Scientist: The target is a plasmid stabilization system protein from Cyanophyceae: MIYQVSITTLAFRDADNAYQWFRASNEQFANEWFKGLIEAIDTLQQLPSLCTLAPESKEFDREIRQLLYKKSKTNCYRIIFGIVESSVIIYRIRHTSQQYLSKEGFDI

The starting nanobody is: QVQLQESGGGLVQPGGSLRLSCAASGTTSFEFFGGWYRQAPGKERELVASIMGDGIIYYAESVEGRFTISRDNVKNTLYLQMNSLKPEDTAMYYCRDRLRNSWGQGTQVTVSS

This is the structural model for those sequences.
Amino acid sequence: MIYQVSITTLAFRDADNAYQWFRASNEQFANEWFKGLIEAIDTLQQLPSLCTLAPESKEFDREIRQLLYKKSKTNCYRIIFGIVESSVIIYRIRHTSQQYLSKEGFDI
Amino acid sequence: QVQLQESGGGLVQPGGSLRLSCAASGTTSFEFFGGWYRQAPGKERELVASIMGDGIIYYAESVEGRFTISRDNVKNTLYLQMNSLKPEDTAMYYCRDRLRNSWGQGTQVTVSS
């Protein structure tokens, strides 16, 4: 089964903020980081339910899952998503050092 | 270098439709981040719609359900189908190849009052 993937306003802003941060010091790295992020998200078109539940999932009546996008030891992001019918919805994209979100940190 | 040229703008009545096109001369990276932006007079340029990767789509809340972004990777062309147009959609519309930091010159969309 192939899932359609979409990204929320909050998740898009998360990704763009990170990209701008990287671009400020190294545009080539920022571009490669963003391409890698998109490629990681693309993998969720298949078998997204194999990704582990995110810690935030306990705050909701639905499963919130995560995929790790690791560029280096210190450059690792959580792609936080849900599955609704045949769609994957990317809710947030957060560095692994950031605190876990409450319900207010999602736009569901 | 890539140059982007928008077309398809014009004057339309409320409820009408327009289809914008963004033709690229040169190599683009629309497959990773192609987007349509708009700027009304006196306002900041805002992202309206984006298509990324293998079809990851974003729409601004104000246009979701009315606008449809698409691309043709063979022709290196980005499209925006705009339906149910409202006066608040009046703006200069720009396409962008974010990874190459390229903008088009814009095409004016005016929804008559």
């Amino acid at each position: 089964m192939i899932y359609q993937v979409s990204i929320t306003t909050l998740a898009f802003r998360d990704a763009d903020n990170a990209y701008q941060w990287f671009r400020a010091s190294n545009e080539q790295f920022a571009n490669e980081w963003f391409k890698g992020l998109i490629e990681a998200i693309d993998t969720l078109q298949q078998l997204p339910s194999l990704c582990t539940l995110a810690p935030e999932s306990k705050e909701f009546d639905r499963e919130i899952r995560q995929l790790l996008y690791k560029k280096s030891k210190t450059n690792c992001y959580r792609i936080i998503f849900g599955i609704v019918e045949s769609s994957v919805i990317i809710y947030r994209i957060r560095h692994t050092s950031q605190q876990y979100l409450s319900k207010e940190g999602f736009d569901i | 270098q890539v140059q982007l040229q928008e077309s398809g703008g014009g004057l339309v009545q409320p409820g009408g439709s327009l289809r914008l096109s963004c033709a690229a001369s040169g190599t683009t990276s629309f497959e990773f981040f192609g987007g349509w932006y708009r700027q009304a007079p006196g306002k900041e340029r805002e992202l309206v719609a984006s298509i990324m990767g293998d079809g990851i789509i974003y729409y601004a809340e104000s246009v979701e359900g009315r606008f449809t972004i698409s691309r043709d990777n063979v022709k290196n062309t980005l499209y925006l189908q705009m339906n149910s147009l409202k006066p608040e959609d009046t703006a200069m519309y720009y396409c962008r190849d974010r990874l190459r930091n390229s903008w088009g010159q814009g095409t004016q969309v005016t929804v008559s009052s």

All structures and binding changes here are computed, not measured.

Numbering sequentially along each chain, what does G53A/I57V/L99F do to the nanobody?

Colleague: It is predicted to diminish binding sharply. Originally, G53 in CDR2 grazes target I38 and D42, I57 makes a backbone hydrogen bond with target I7, and L99 in CDR3 rests against target N31 and K35. The mutant cannot be placed reliably, so the cause is unclear.

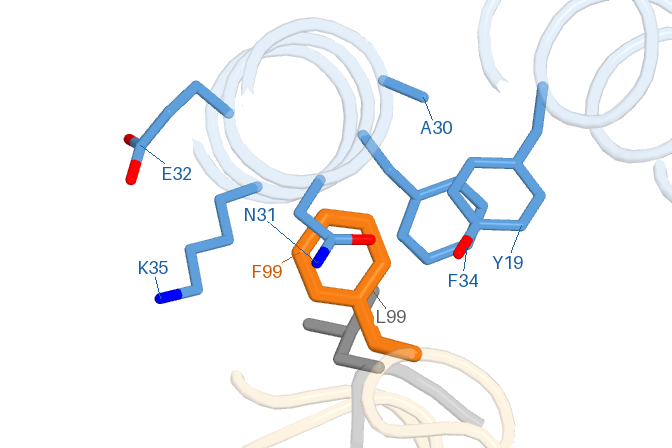
L99F on the earlier pose near target N31 and K35, with the old side chain gray, the new orange and target residues blue. Here and below, any dashes link polar atoms that lie close in one sampled model; some don't hold up in repeat predictions, and the text doesn't count them.

Scientist: What about F32V/G53Q/R98Y?

Colleague: Expect a much weaker binder, again with no dependable model. The mutations shrink F32 in CDR1, which lies against target K35, I38 and E39, and remove the charge behind R98's salt bridge to target D16. Either could matter, as could replacing the glycine.

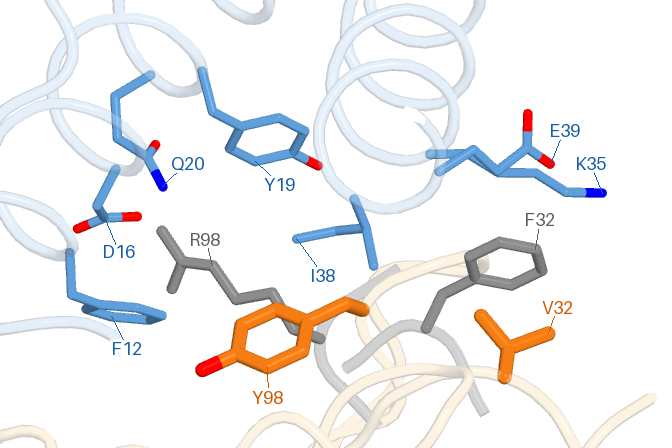
R98Y and F32V with target D16, Y19, K35 and I38.

Scientist: And D54R/L99F?

Colleague: This pair is predicted to boost binding greatly and becomes the best design so far. D54 put a negative charge beside target D42. Arginine plausibly relieves that repulsion, while making backbone hydrogen bonds to target D42 and Q45. F99 only brushes target N31 and F34, though neither mutation is isolated.

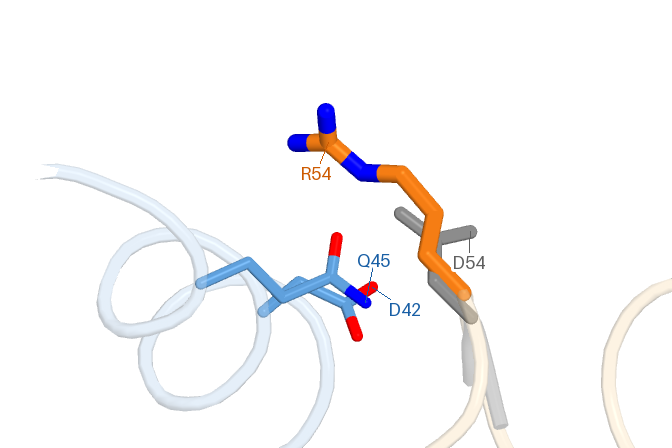
D54R beside target D42 and Q45.

Scientist: From there, what does F30D/I57T do?

Colleague: Affinity is expected to fall steeply. Position 30 has no steady contact either way, but 57 loses its backbone hydrogen bonds to target V5 and I7. The binder shifts, pulling F32 off target K35 and I38. Threonine offers the same backbone groups, so the trigger is unclear.

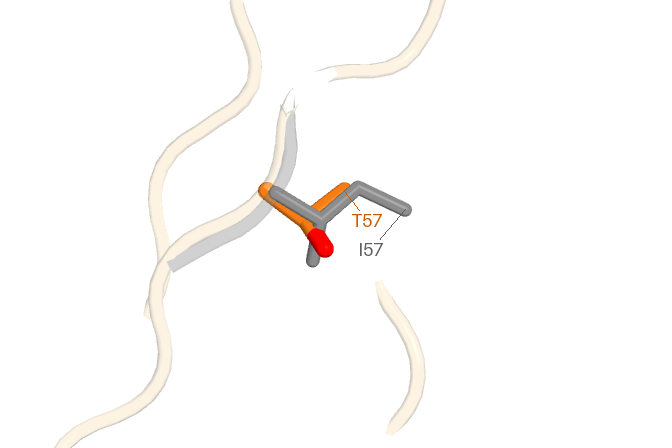
I57T, with the old binder laid onto the new pose.

Scientist: How does M52L/G53H/Y58L fare?

Colleague: It is predicted to be strongly deleterious, with no trustworthy placement. M52 had nestled against target F12 and I38, and Y58 against target I7, T9 and F12. Every design replacing G53 so far has lost its pose, hinting that the loop needs glycine's small size or flexibility.

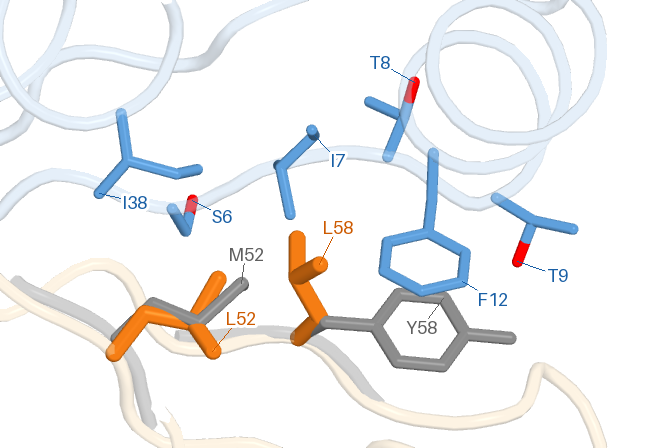
Y58L and M52L on the earlier pose near target I7, T9, F12 and I38.

Scientist: What happens with F32I/I57T/Y58L?

Colleague: The prediction is neutral, so the best design so far stands. I32 merely skims target K35, while L58 keeps target I7 and F12 but loses T9. Binder F33 gains contact with target F12, perhaps compensating. T57 retains both backbone hydrogen bonds here, so threonine does not inherently break them.

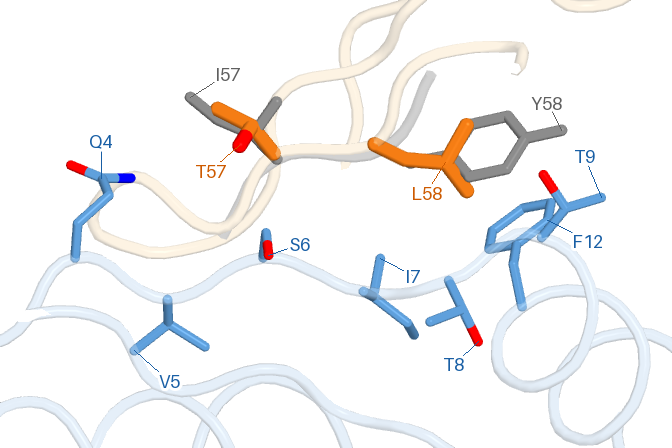
Y58L and I57T along target V5, I7, T9 and F12.

Scientist: And F30D/E31L/G55S?

Colleague: These are expected to enhance affinity, and all three carry forward. D30 now lightly meets target K35, an opposite charge, while 31 still has no steady partner. S55 trades glycine's backbone hydrogen bond to target Q4 for light contact with target D42 and Q45. R54 loses its hydrogen bonds, but binder F33 settles against target F12, Y19 and F34. That aromatic cluster may explain the gain.

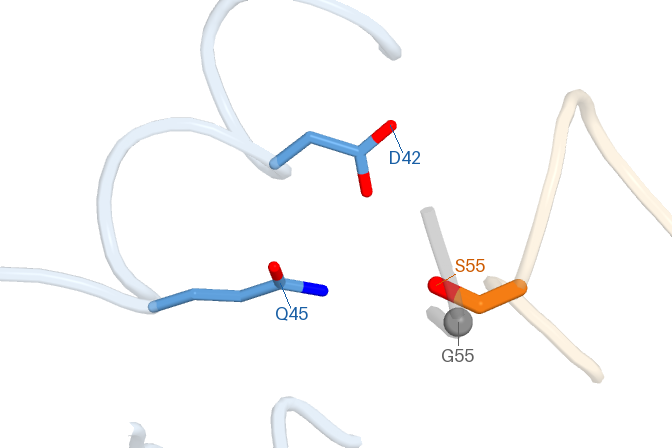
G55S near target D42 and Q45.

Scientist: With those in place, what about I56Y/F99V/R100K?

Colleague: Binding is predicted to diminish greatly. Y56 keeps target V5, I7 and I41 and adds a hydrogen bond to target D42, while 100 stays marginal. But F99 had spanned target Y19, N31, F34 and K35, with a backbone hydrogen bond to R23, and valine keeps only N31. It is probably too small to cover that patch.

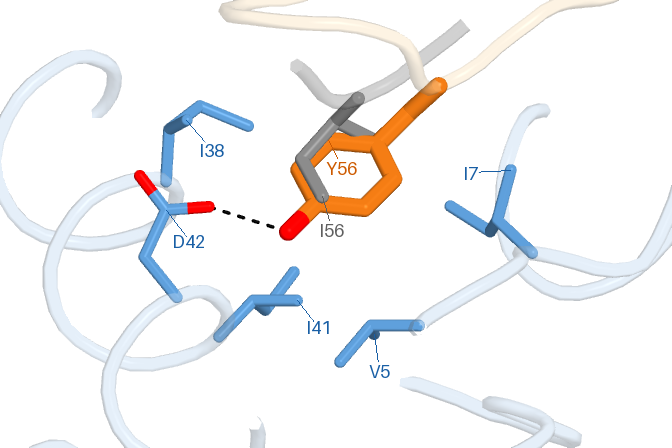
I56Y among target V5, I7, I38, I41 and D42.

Scientist: What comes of D30I/R98K/F99Q?

Colleague: A far weaker binder is expected. I30 leaves target K35, and K98 preserves the salt bridge to target D16 but loses arginine's contact with target Y19. Polar Q99 only grazes target N31 and K35. Binder F33 also leaves target Y19, suggesting that a salt bridge cannot replace covering that ring.

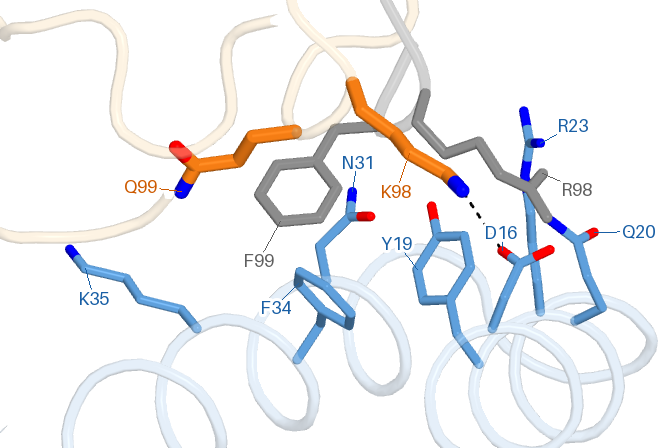
F99Q and R98K with target D16, Y19, N31 and K35.

Scientist: And Y58Q/R98T?

Colleague: Together they are expected to reduce affinity markedly. Q58 still hydrogen-bonds to target T9 and contacts target F12. Short, uncharged T98 loses the salt bridge to target D16, and F99 loses its hydrogen bond to target R23. Position 98 looks the likelier cause.

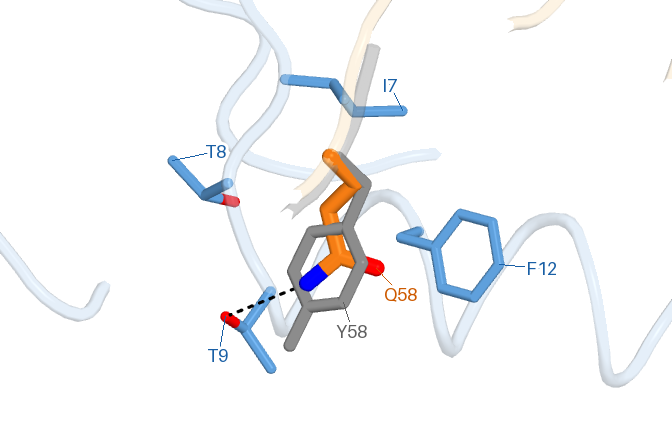
Y58Q beside target I7, T9 and F12.

Scientist: What does G53P/Y58V/F99M give?

Colleague: A large predicted loss of binding, without a credible complex to inspect. Proline constrains the backbone at 53, valine cannot reproduce Y58's side-chain hydrogen bond to target T9, and methionine removes the ring at 99. Their effects cannot be separated.

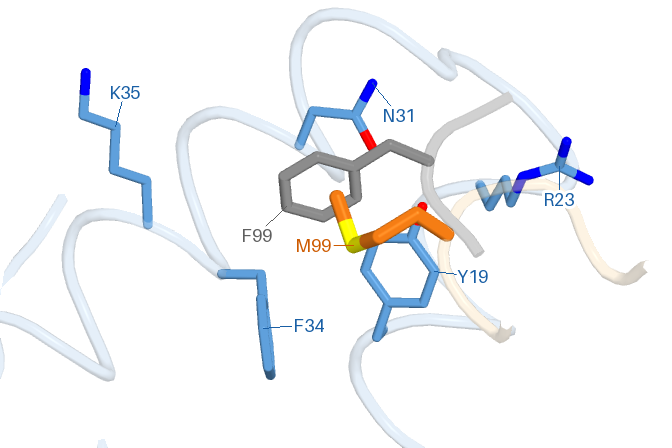
F99M near target Y19, N31, F34 and K35.

Scientist: How about T28G/F33W/S55G?

Colleague: Predicted binding is essentially unchanged, and these are not kept. W33 retains target F12, Y19 and F34 and also reaches D16, so a larger ring appears to fit. Position 28 makes no steady contact either way, and G55 gives up only serine's light contacts.

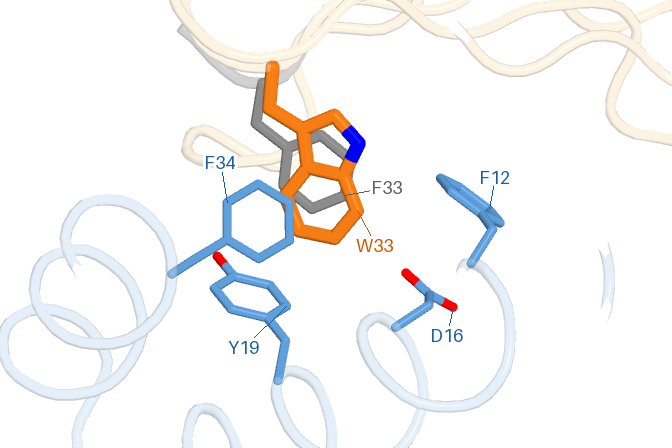
F33W among target F12, D16, Y19 and F34.

Scientist: And M52I/S55G/F99L?

Colleague: This is predicted to be highly deleterious. I52 keeps methionine's partners, target F12, F34 and I38, and G55 was just tolerated. L99 retains target Y19 and F34 but loses N31, K35 and R23, while binder F33 and R98 both slip off target Y19. The ring at 99 may help organize its neighbors.

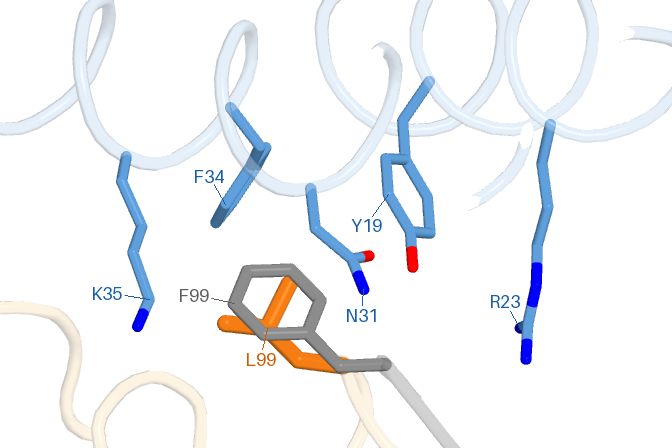
F99L with target Y19, N31, F34 and K35.

Scientist: What follows from R54Y/I56F/Y58D?

Colleague: Affinity is expected to drop heavily, and the binder's position becomes uncertain. R54 had only light contact with target D42, but I56 sat against target V5, I7 and I41. A ring there might crowd the site, while aspartate at 58 would bring charge beside nonpolar target F12.

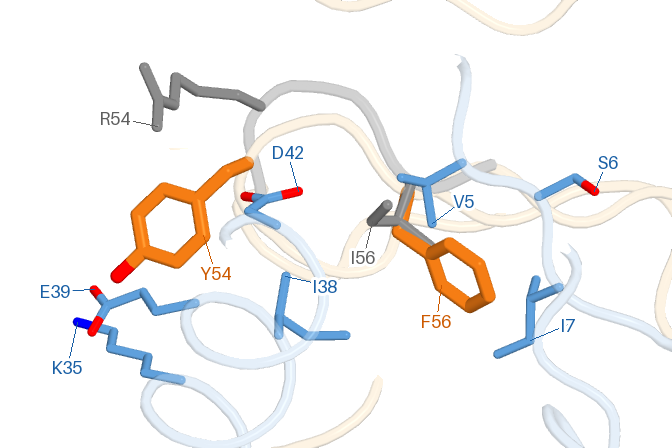
I56F and R54Y on the earlier pose near target V5, I7 and D42.

Scientist: What about G34A/I57F/R100S?

Colleague: It is expected to be a stronger binder and becomes the best design so far. Position 34 still has no steady contact, while 57 and 100 brush target I7 and R23 as before. F99 gains a backbone hydrogen bond to target N31, and Y58 loses its bond to target T9. These contacts hardly explain the improvement, though removing positive charge near target R23 might help.

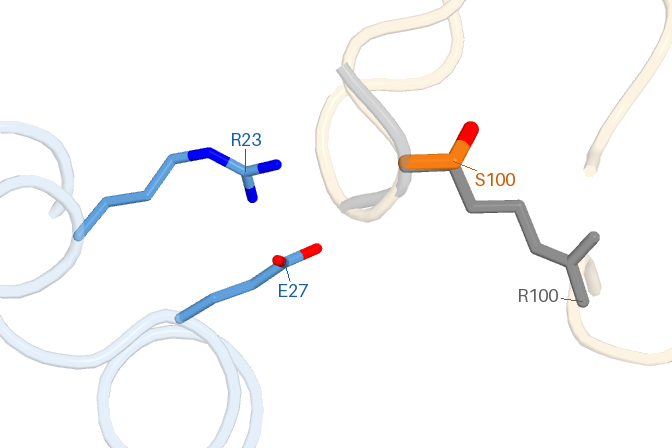
R100S near target R23 and E27.

Scientist: And G53E/S55G/S100D on that design?

Colleague: Binding is predicted to diminish drastically, with no reliable arrangement. Glycine removes the hydroxyl from S55, which had hydrogen-bonded to target Q45, and D100 replaces a marginal contact with target R23. Once again the pose is lost when G53, beside target I38, is replaced.

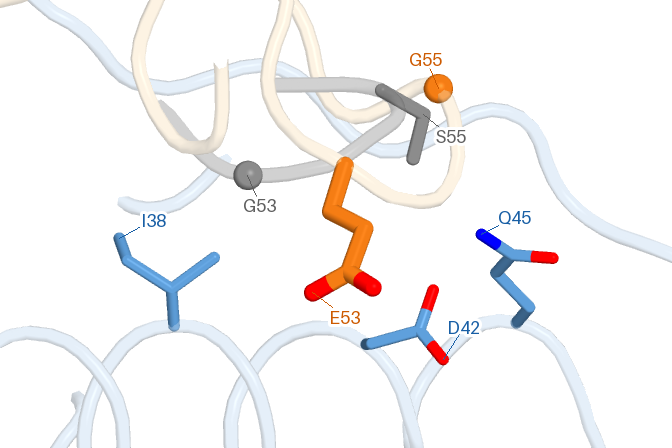
S55G and G53E near target I38, D42 and Q45.

Scientist: Which design is best overall?

Colleague: The one carrying F30D/E31L/G34A/D54R/G55S/I57F/L99F/R100S, predicted to bind far more strongly than the start, with a confidently modelled interface: QVQLQESGGGLVQPGGSLRLSCAASGTTSDLFFAGWYRQAPGKERELVASIMGRSIFYYAESVEGRFTISRDNVKNTLYLQMNSLKPEDTAMYYCRDRFSNSWGQGTQVTVSS

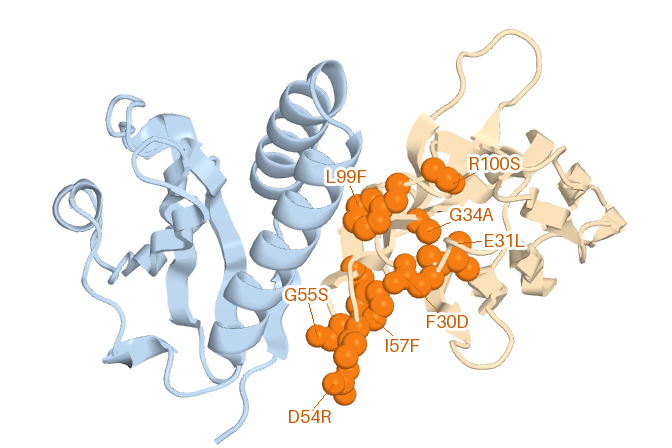
The final complex, with the target pale blue, the binder pale orange and changed side chains as orange spheres.

Scientist: So what does this target want from a binder?

Colleague: The predictions favor covering its helical face with hydrophobic side chains. That means an aromatic at binder 33 against target F12, Y19 and F34, and phenylalanine at 99 across target Y19, N31, F34 and K35. Binder F32 and M52 cover target I38, while L47, S50 and Y58 surround target F12. Isoleucine at 56 suits target V5, I7 and I41.

Among polar contacts, they favor R98 pairing with target D16, with D30 meeting target K35 and S55 meeting target Q45 as possible extras. They argue against negative charge at 54 near target D42, smaller or polar residues at 99, rings at 56, and replacing R98 or G53. Because mutations always came in groups, each preference remains an inference.